# Reshaping a nanobody against holo-[acyl-carrier-protein] synthase

Our target is bacterial holo-[acyl-carrier-protein] synthase: MRVKCGVDIIEISRVQKSIDNLGVSFLNKIFTEKEIEYCEKKGKSRYEHYAARFAVKEAVFKAISKTLEDKYSISWKNIETTNDEQGRPRVEITNINNNIIEDIDISISHCKEYAIANAVVVLNN

Our starting binder is a nanobody, numbered sequentially along its chain: ELQLVESGGGLVQAGGSLTVSCAASGFTLAGYAVGWSRQAPGKERELVAMIGLFGEIKYADTVEGRFTISRDNAKNTLYLQMNSLKPEDTAMYYCVASERASYIEDGSGNAYWGQGTQVTVSG

Folding the sequences together gives this model.
Amino acid sequence: MRVKCGVDIIEISRVQKSIDNLGVSFLNKIFTEKEIEYCEKKGKSRYEHYAARFAVKEAVFKAISKTLEDKYSISWKNIETTNDEQGRPRVEITNINNNIIEDIDISISHCKEYAIANAVVVLNN
Amino acid sequence: ELQLVESGGGLVQAGGSLTVSCAASGFTLAGYAVGWSRQAPGKERELVAMIGLFGEIKYADTVEGRFTISRDNAKNTLYLQMNSLKPEDTAMYYCVASERASYIEDGSGNAYWGQGTQVTVSG
Repeated sequence: MRVKCGVDIIEISRVQKSIDNLGVSFLNKIFTEKEIEYCEKKGKSRYEHYAARFAVKEAVFKAISKTLEDKYSISWKNIETTNDEQGRPRVEITNINNNIIEDIDISISHCKEYAIANAVVVLNN
Repeated sequence: ELQLVESGGGLVQAGGSLTVSCAASGFTLAGYAVGWSRQAPGKERELVAMIGLFGEIKYADTVEGRFTISRDNAKNTLYLQMNSLKPEDTAMYYCVASERASYIEDGSGNAYWGQGTQVTVSG
């Protein structure tokens, strides 16, 4: 059993500035329709949720990138955060060999200034 | 067609200043991680300065405090202001852009490169 991890931290204000300045085309480049819908429902608080989802994409990528022979196969949208029936964040990864990853879990935290995400990946042999 | 075109290189005396620029066409720089990499004769390419996807700025230790990277989104142009130039700054300077900062930092992924502009610092 091999375990890999990744972590990412991001300033929420930088995410807000980029979204406000670059608009919907920037959002659609990075985030899935489901992720945008979820974040926009948060209204005033949406930027911390965007920051968290971006941090998940980076954390997951860091955890798996050394295992992938072709890193070019993974885009931003191929790493998608969703929420289960209890509201807990879950991650789905597409456009990879589905036999590489046995299990993955994520954790998210944020304060006023920062969002952080951690990813733990269990690899198949 | 995606293109990056550098300009502004030249010969400058040690201690002097120079600004190089990089015009992008076929895409908008503002949605990318962008940077300047340099290669001196007989040496490996070195990332000099970078602006990440959310505007975070990073410099190589060898140039920090002397070089300033900036981006003008209205002109779709990236700049590198180089002050207090040293002979060891002599290199071909390349503009680079990528979807991910890590692809620029470690050369691990897809990036768009310009053809470069020569900066020569005489001592």

Every structure here is a computer model, and every effect on binding is predicted from those models rather than measured.

## 1. S108E

Let's begin in the binder's CDR3 loop with S108E, replacing a serine that rests against the target's K71.

Predicted affinity holds steady. You might expect glutamate to pair with that lysine, but it settles against the target's Y72 and forms no salt bridge. We seem to have traded one modest contact for another, so the starting design remains the running best.

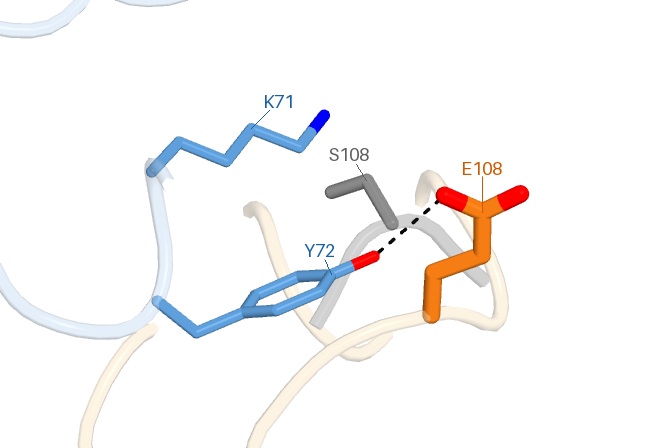
S108E beside target K71 and Y72, with the old side chain in gray, the new one in orange and target residues in blue. Here and below, any dashes link polar atoms that lie close in one sampled model; some don't hold up in repeat predictions, and the text doesn't count them.

## 2. G31E

Now over to CDR1 for G31E. The glycine here has only its backbone to offer, and that makes a hydrogen bond to the target's K29.

This variant outperforms the running best in silico. Glutamate keeps the backbone bond and lays its side chain against target L22 and F26. Since both are hydrophobic, the gain probably comes from glutamate's carbon stem more than its charge. We carry G31E forward.

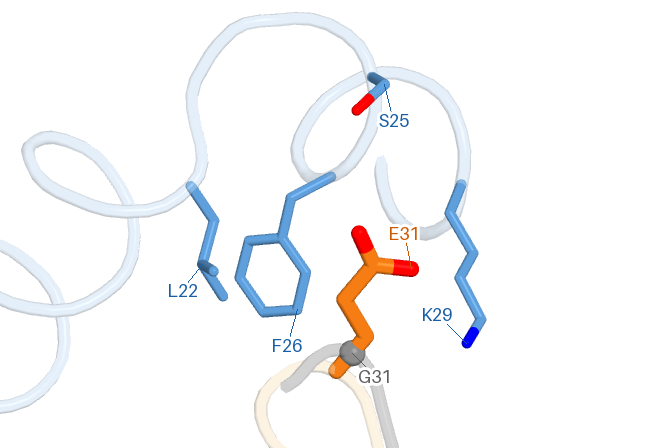
G31E with target L22, S25, F26 and K29.

## 3. G109W

What about the glycine in CDR3 that just grazes the target's Y72? G109W gives it the largest side chain available.

Predicted affinity falls. For all its size, tryptophan still only grazes Y72. The contacts don't explain the loss, though the loop may have trouble accommodating so much bulk.

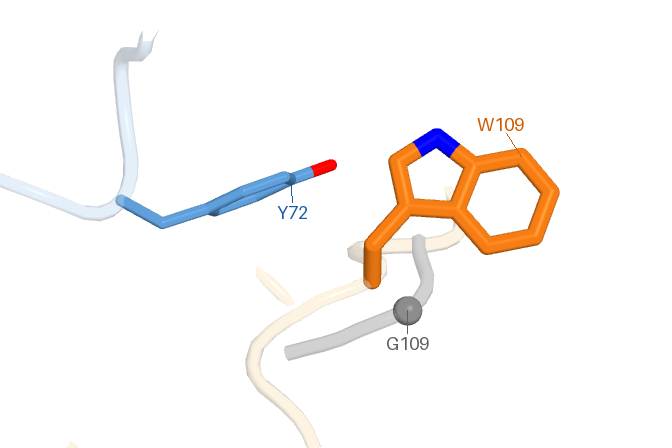
G109W and the target's Y72.

## 4. A30Y

Back in CDR1, A30Y replaces an alanine that, in the running best, lightly brushes the target's L22.

The variant underperforms in silico. The modelling cannot place it reliably, so we have no new contacts to interpret and no structural explanation to offer. Alanine stays.

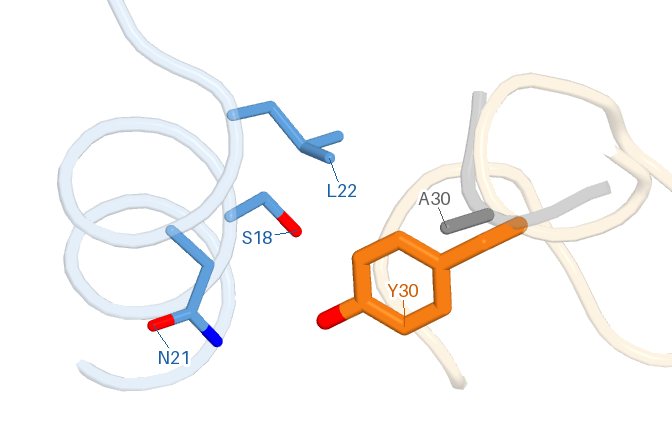
A30Y with target S18, N21 and L22.

## 5. E31Y

We return to position 31 with E31Y. Remember that the glutamate lies against target L22 and F26, while its backbone bonds to K29.

Predicted affinity rises. Tyrosine keeps the contacts with L22 and F26 and now presses against K29 too, although the backbone bond is gone. A broad ring plausibly covers these hydrophobic groups, including lysine's carbon chain, better than glutamate can. The Y31 variant becomes our running best.

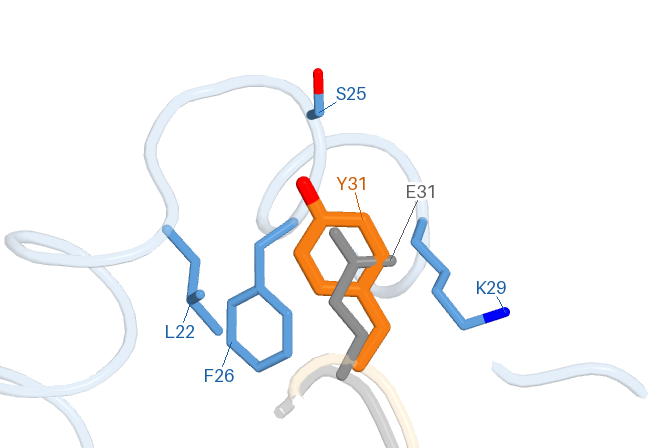
E31Y alongside target L22, S25, F26 and K29.

## 6. Y31N

Staying here, Y31N puts a small polar amide where the ring meets target L22, F26 and K29.

The result is a steep fall in predicted affinity. Asparagine recovers the backbone bond to K29 but gives up the packing, and new hydrogen bonds from the binder's E99, R100 and N110 don't compensate. Taken together, glycine, glutamate, tyrosine and asparagine suggest that what counts here is reaching and covering the hydrophobic patch. We keep tyrosine.

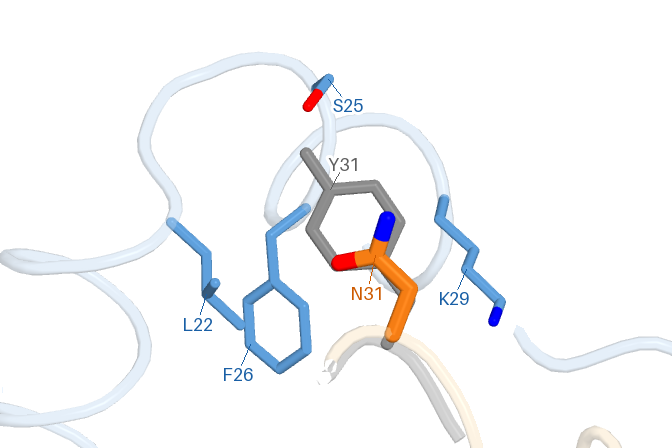
Y31N with the target's L22, S25, F26 and K29.

## 7. R100Y

Next comes R100Y in CDR3. This arginine forms a salt bridge with the target's E58 and leans on its F61 and W76.

In silico, it's roughly a tie. Tyrosine spreads across target K57, E58, F61, I74, S75 and W76, and the binder's Y31 and E99 pick up contacts. But the E58 salt bridge goes, binder Y103 loses its hydrogen bond to target K71 and its packing with Y72, and binder D106 loses its salt bridge to K71. Gains and losses appear to cancel, and arginine stays.

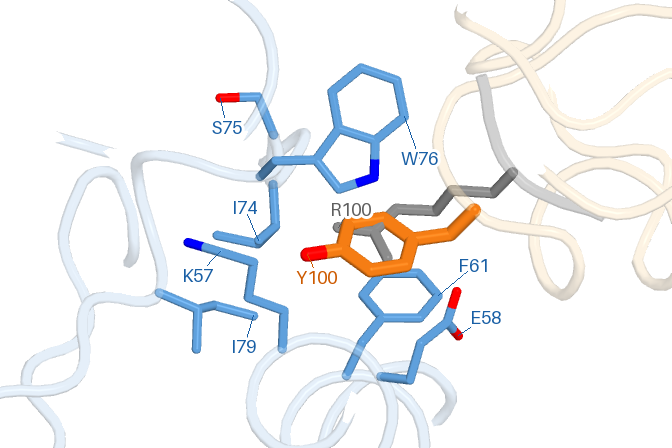
R100Y among target K57, E58, F61, I74, S75, W76 and I79.

## 8. R100F

R100F offers that ring without its hydroxyl, again replacing the arginine that engages target E58, F61 and W76.

Predicted affinity hardly moves. Phenylalanine touches what tyrosine did, plus the target's I79, while binder E99 gains contacts and Y103 and D106 suffer the same losses. Notice how a residue can look better connected without the whole design improving. We stay with arginine.

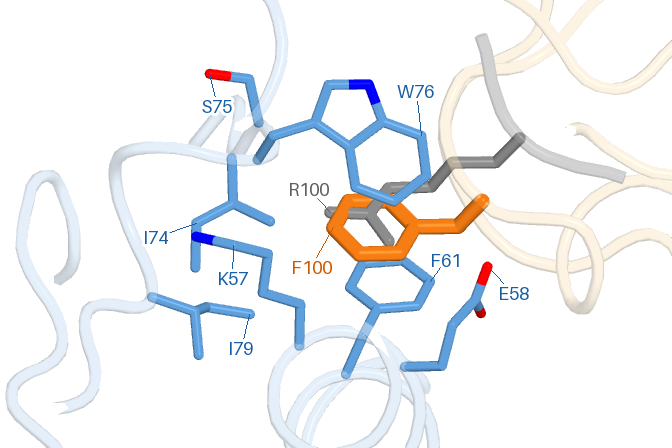
R100F amid target K57, E58, F61, I74, S75, W76 and I79.

## 9. E99W

One step back along the loop, E99W replaces a glutamate that makes a salt bridge with the target's K29.

This one underperforms the running best in silico. Tryptophan finds target F61, I74, S75 and W76, but the salt bridge disappears, and binder S108 no longer packs against target Y72. The added surface apparently cannot repay those losses, so we retain glutamate.

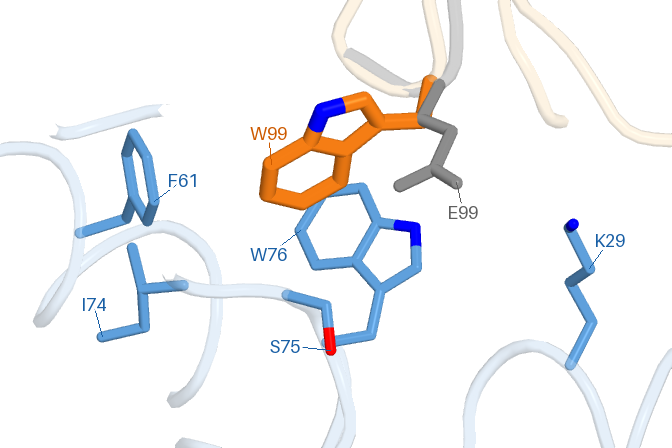
E99W with target K29, F61, I74, S75 and W76.

## 10. G52K

Now to CDR2, where G52K puts a long, positively charged side chain on a glycine with no consistent target contact.

Here predicted affinity rises. The lysine has no consistent target contact either, but elsewhere the binder's Y32 comes to rest against target K29. The effect may be indirect, perhaps through the way the loops sit, though the contacts don't establish that. K52 joins Y31 in the running best.

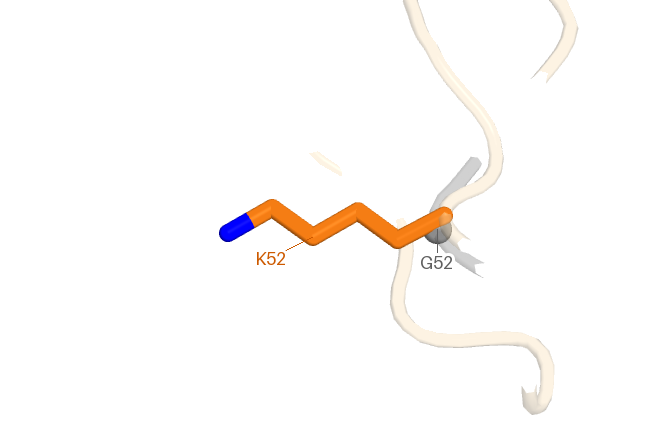
G52K, with no target residue near enough to be drawn.

## 11. E99R

E99R reverses a charge. In our updated running best, this glutamate lies against target S75 and W76 and forms hydrogen bonds with W76, including to its backbone.

The variant underperforms by a wide margin in silico. Arginine manages only a bond from its own backbone to W76, and binder Y32 loses touch with target K29. With tryptophan also doing worse, the likely lesson is that this site suits an acidic hydrogen-bond acceptor, especially with the positive K29 nearby.

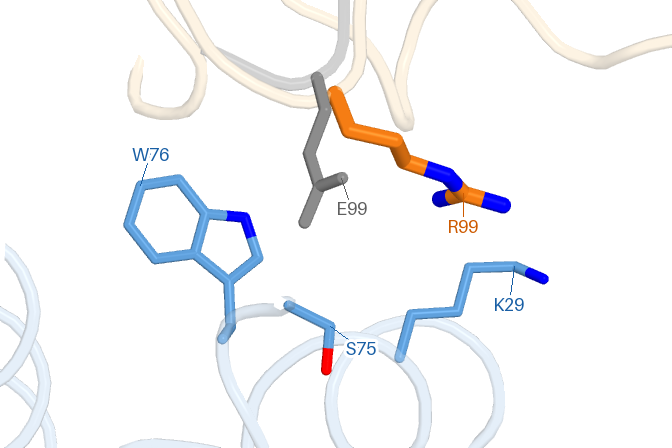
E99R beside target K29, S75 and W76.

## 12. F54V

Consider F54V in CDR2. The binder's phenylalanine nestles among target I10, R14, V15, S18, F26 and the target's own F54.

Predicted affinity falls sharply. Valine still reaches target I10, R14 and F54, but loses V15, S18 and F26. Elsewhere, binder E99 gains a salt bridge to target K29, while both it and binder Y32 lose packing. Hydrophobic character alone seems insufficient, as valine is probably too short to fill this pocket.

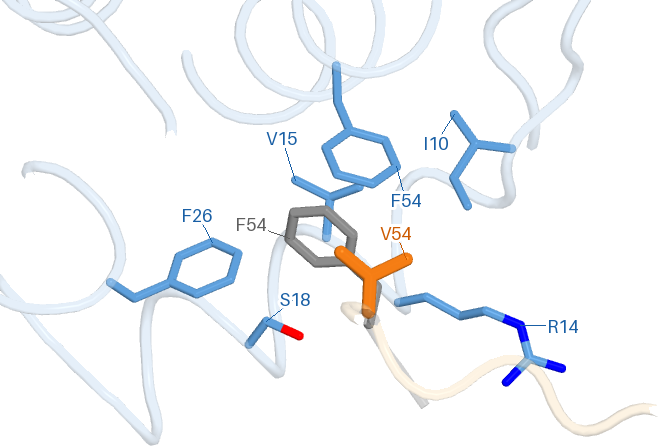
Binder F54V among target I10, R14, V15, S18, F26 and F54.

## 13. Y32W

With Y32W, we enlarge the CDR1 ring that sits against the target's K29.

The variant comes out about level in silico. Tryptophan only skims K29, so the larger ring adds no useful contact, and weakening this one seems to cost little. Tyrosine remains.

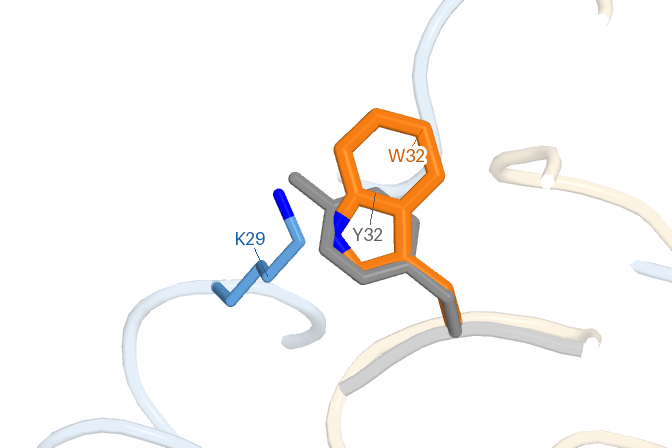
Y32W and the target's K29.

## 14. N110F

In CDR3, N110F replaces an asparagine that lies against the target's Y72. What happens when we offer that tyrosine an aromatic partner?

We see a large fall in predicted affinity. Phenylalanine scarcely meets Y72, and new polar contacts from binder Y32 and E99 don't rescue the variant. Perhaps the compact, polar asparagine fits this stretch of loop in a way the ring cannot.

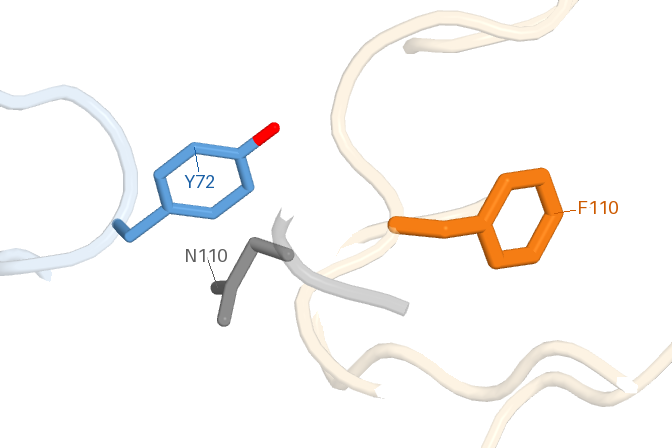
N110F with the target's Y72.

## 15. F54R

We revisit the binder's phenylalanine with F54R, placing a long, charged side chain where the ring contacts target I10, R14, V15, S18, F26 and F54.

In silico, this variant underperforms badly. Its placement is too uncertain for us to read contacts from it. A charge would plausibly be costly in that largely hydrophobic pocket, and along with valine, the result suggests a need for both bulk and nonpolar character.

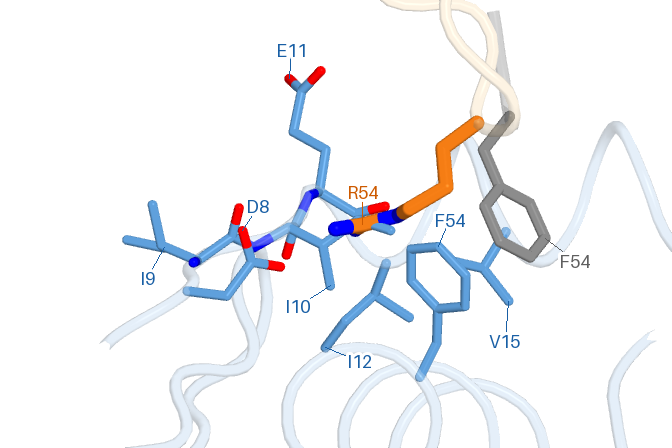
Binder F54R laid onto the earlier design's pose, with target D8, I9, I10, E11, I12, V15 and F54.

## 16. L53Y

Next door, L53Y replaces a leucine tucked against target F26, I30, F54 and W76.

Predicted affinity falls a long way. Yet tyrosine keeps all those neighbors and even adds a hydrogen bond to W76, so the contacts don't account for the result. One possibility is that a larger, rigid ring with a polar tip fits this hydrophobic spot poorly. We hold on to leucine.

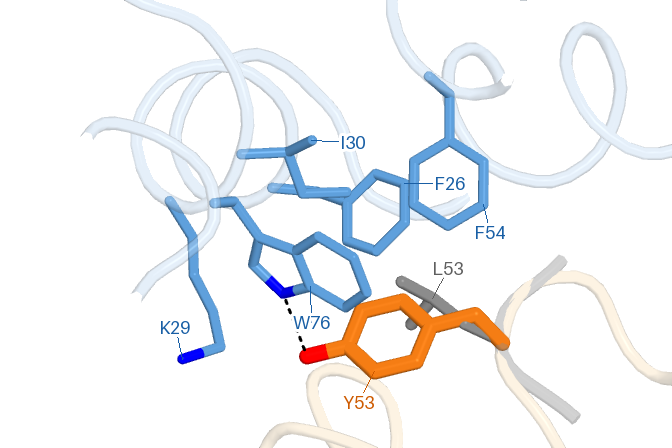
L53Y with target F26, K29, I30, F54 and W76.

## 17. R100H

R100H takes us back to the CDR3 arginine, which in the current running best rests on target F61 and W76 and bonds to the backbone of I74.

There is little change in predicted affinity. Histidine reproduces those contacts, which may explain the tie. Elsewhere, binder E99 gains a backbone bond, while binder Y32 and L53 each lose some packing. We keep arginine.

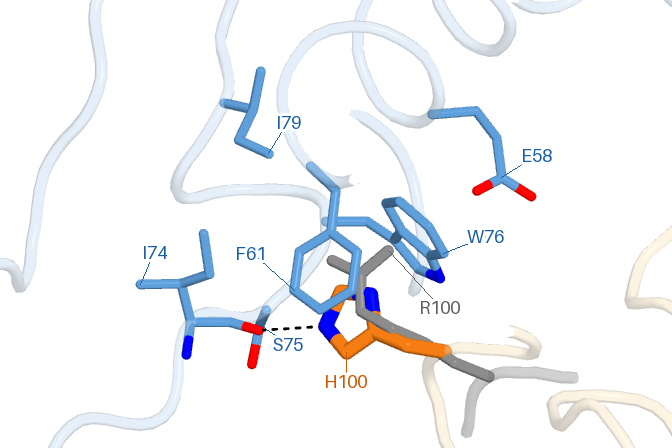
R100H among target E58, F61, I74, S75, W76 and I79.

## 18. G109S

G109S adds a small polar side chain to the CDR3 glycine that just brushes the target's Y72.

The variant roughly matches the running best in silico. Serine makes no lasting contact with the target. Set beside tryptophan, it suggests that this position tolerates a small side chain but has little to gain from one. Glycine stays.

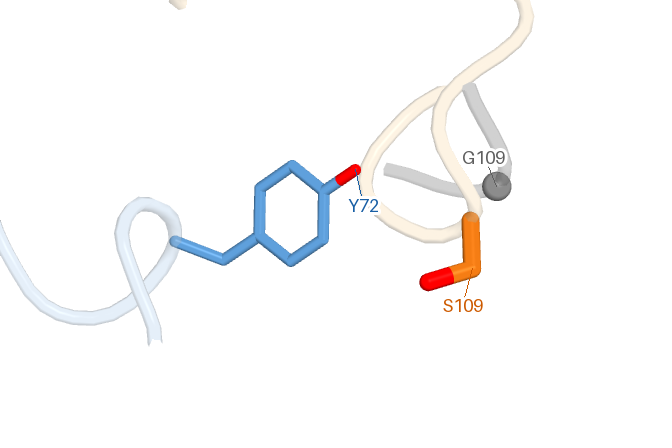
G109S and the target's Y72.

## What this target wants from a binder

Our overall best design is G31Y/G52K: ELQLVESGGGLVQAGGSLTVSCAASGFTLAYYAVGWSRQAPGKERELVAMIKLFGEIKYADTVEGRFTISRDNAKNTLYLQMNSLKPEDTAMYYCVASERASYIEDGSGNAYWGQGTQVTVSG

It far outperforms the starting nanobody in silico, although confidence in its modelled interface is only moderate.

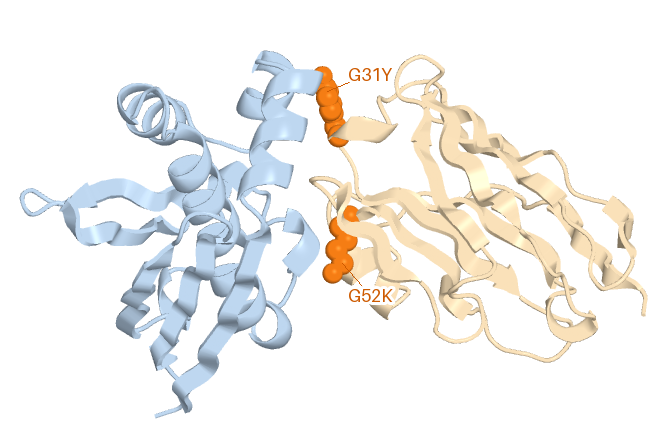
The whole final complex, with the target in pale blue, the binder in pale orange and the G31Y/G52K side chains as orange spheres.

So what do the predictions favor? First, a hydrophobic anchor in CDR2. Binder F54 fills the pocket around target I10, V15, F26 and F54, while binder L53 meets target F26, I30, F54 and W76. Beside this anchor, they favor a side chain at binder position 31 that covers target L22, F26 and K29, with tyrosine the best of those tried. Lysine at binder position 52 also helps, for reasons that remain unclear.

In CDR3, the predictions favor glutamate at 99, near target K29, S75 and W76, and asparagine at 110, against target Y72. Binder position 100 is more forgiving: arginine, tyrosine, phenylalanine and histidine all reach target F61 and W76 and fare similarly. Binder Y103 and D106 engage target K71, and the backbone of binder G55 bonds to target R14, but no variant tests their importance.

Finally, the predictions argue against shrinking or charging binder F54, reversing the charge at 99, or introducing bulky rings at 30, 53, 99, 109 or 110. They favor preserving the hydrophobic anchor and the polar contacts of CDR3, and adding a ring where there is uncovered hydrophobic surface for it to lie on, as at position 31.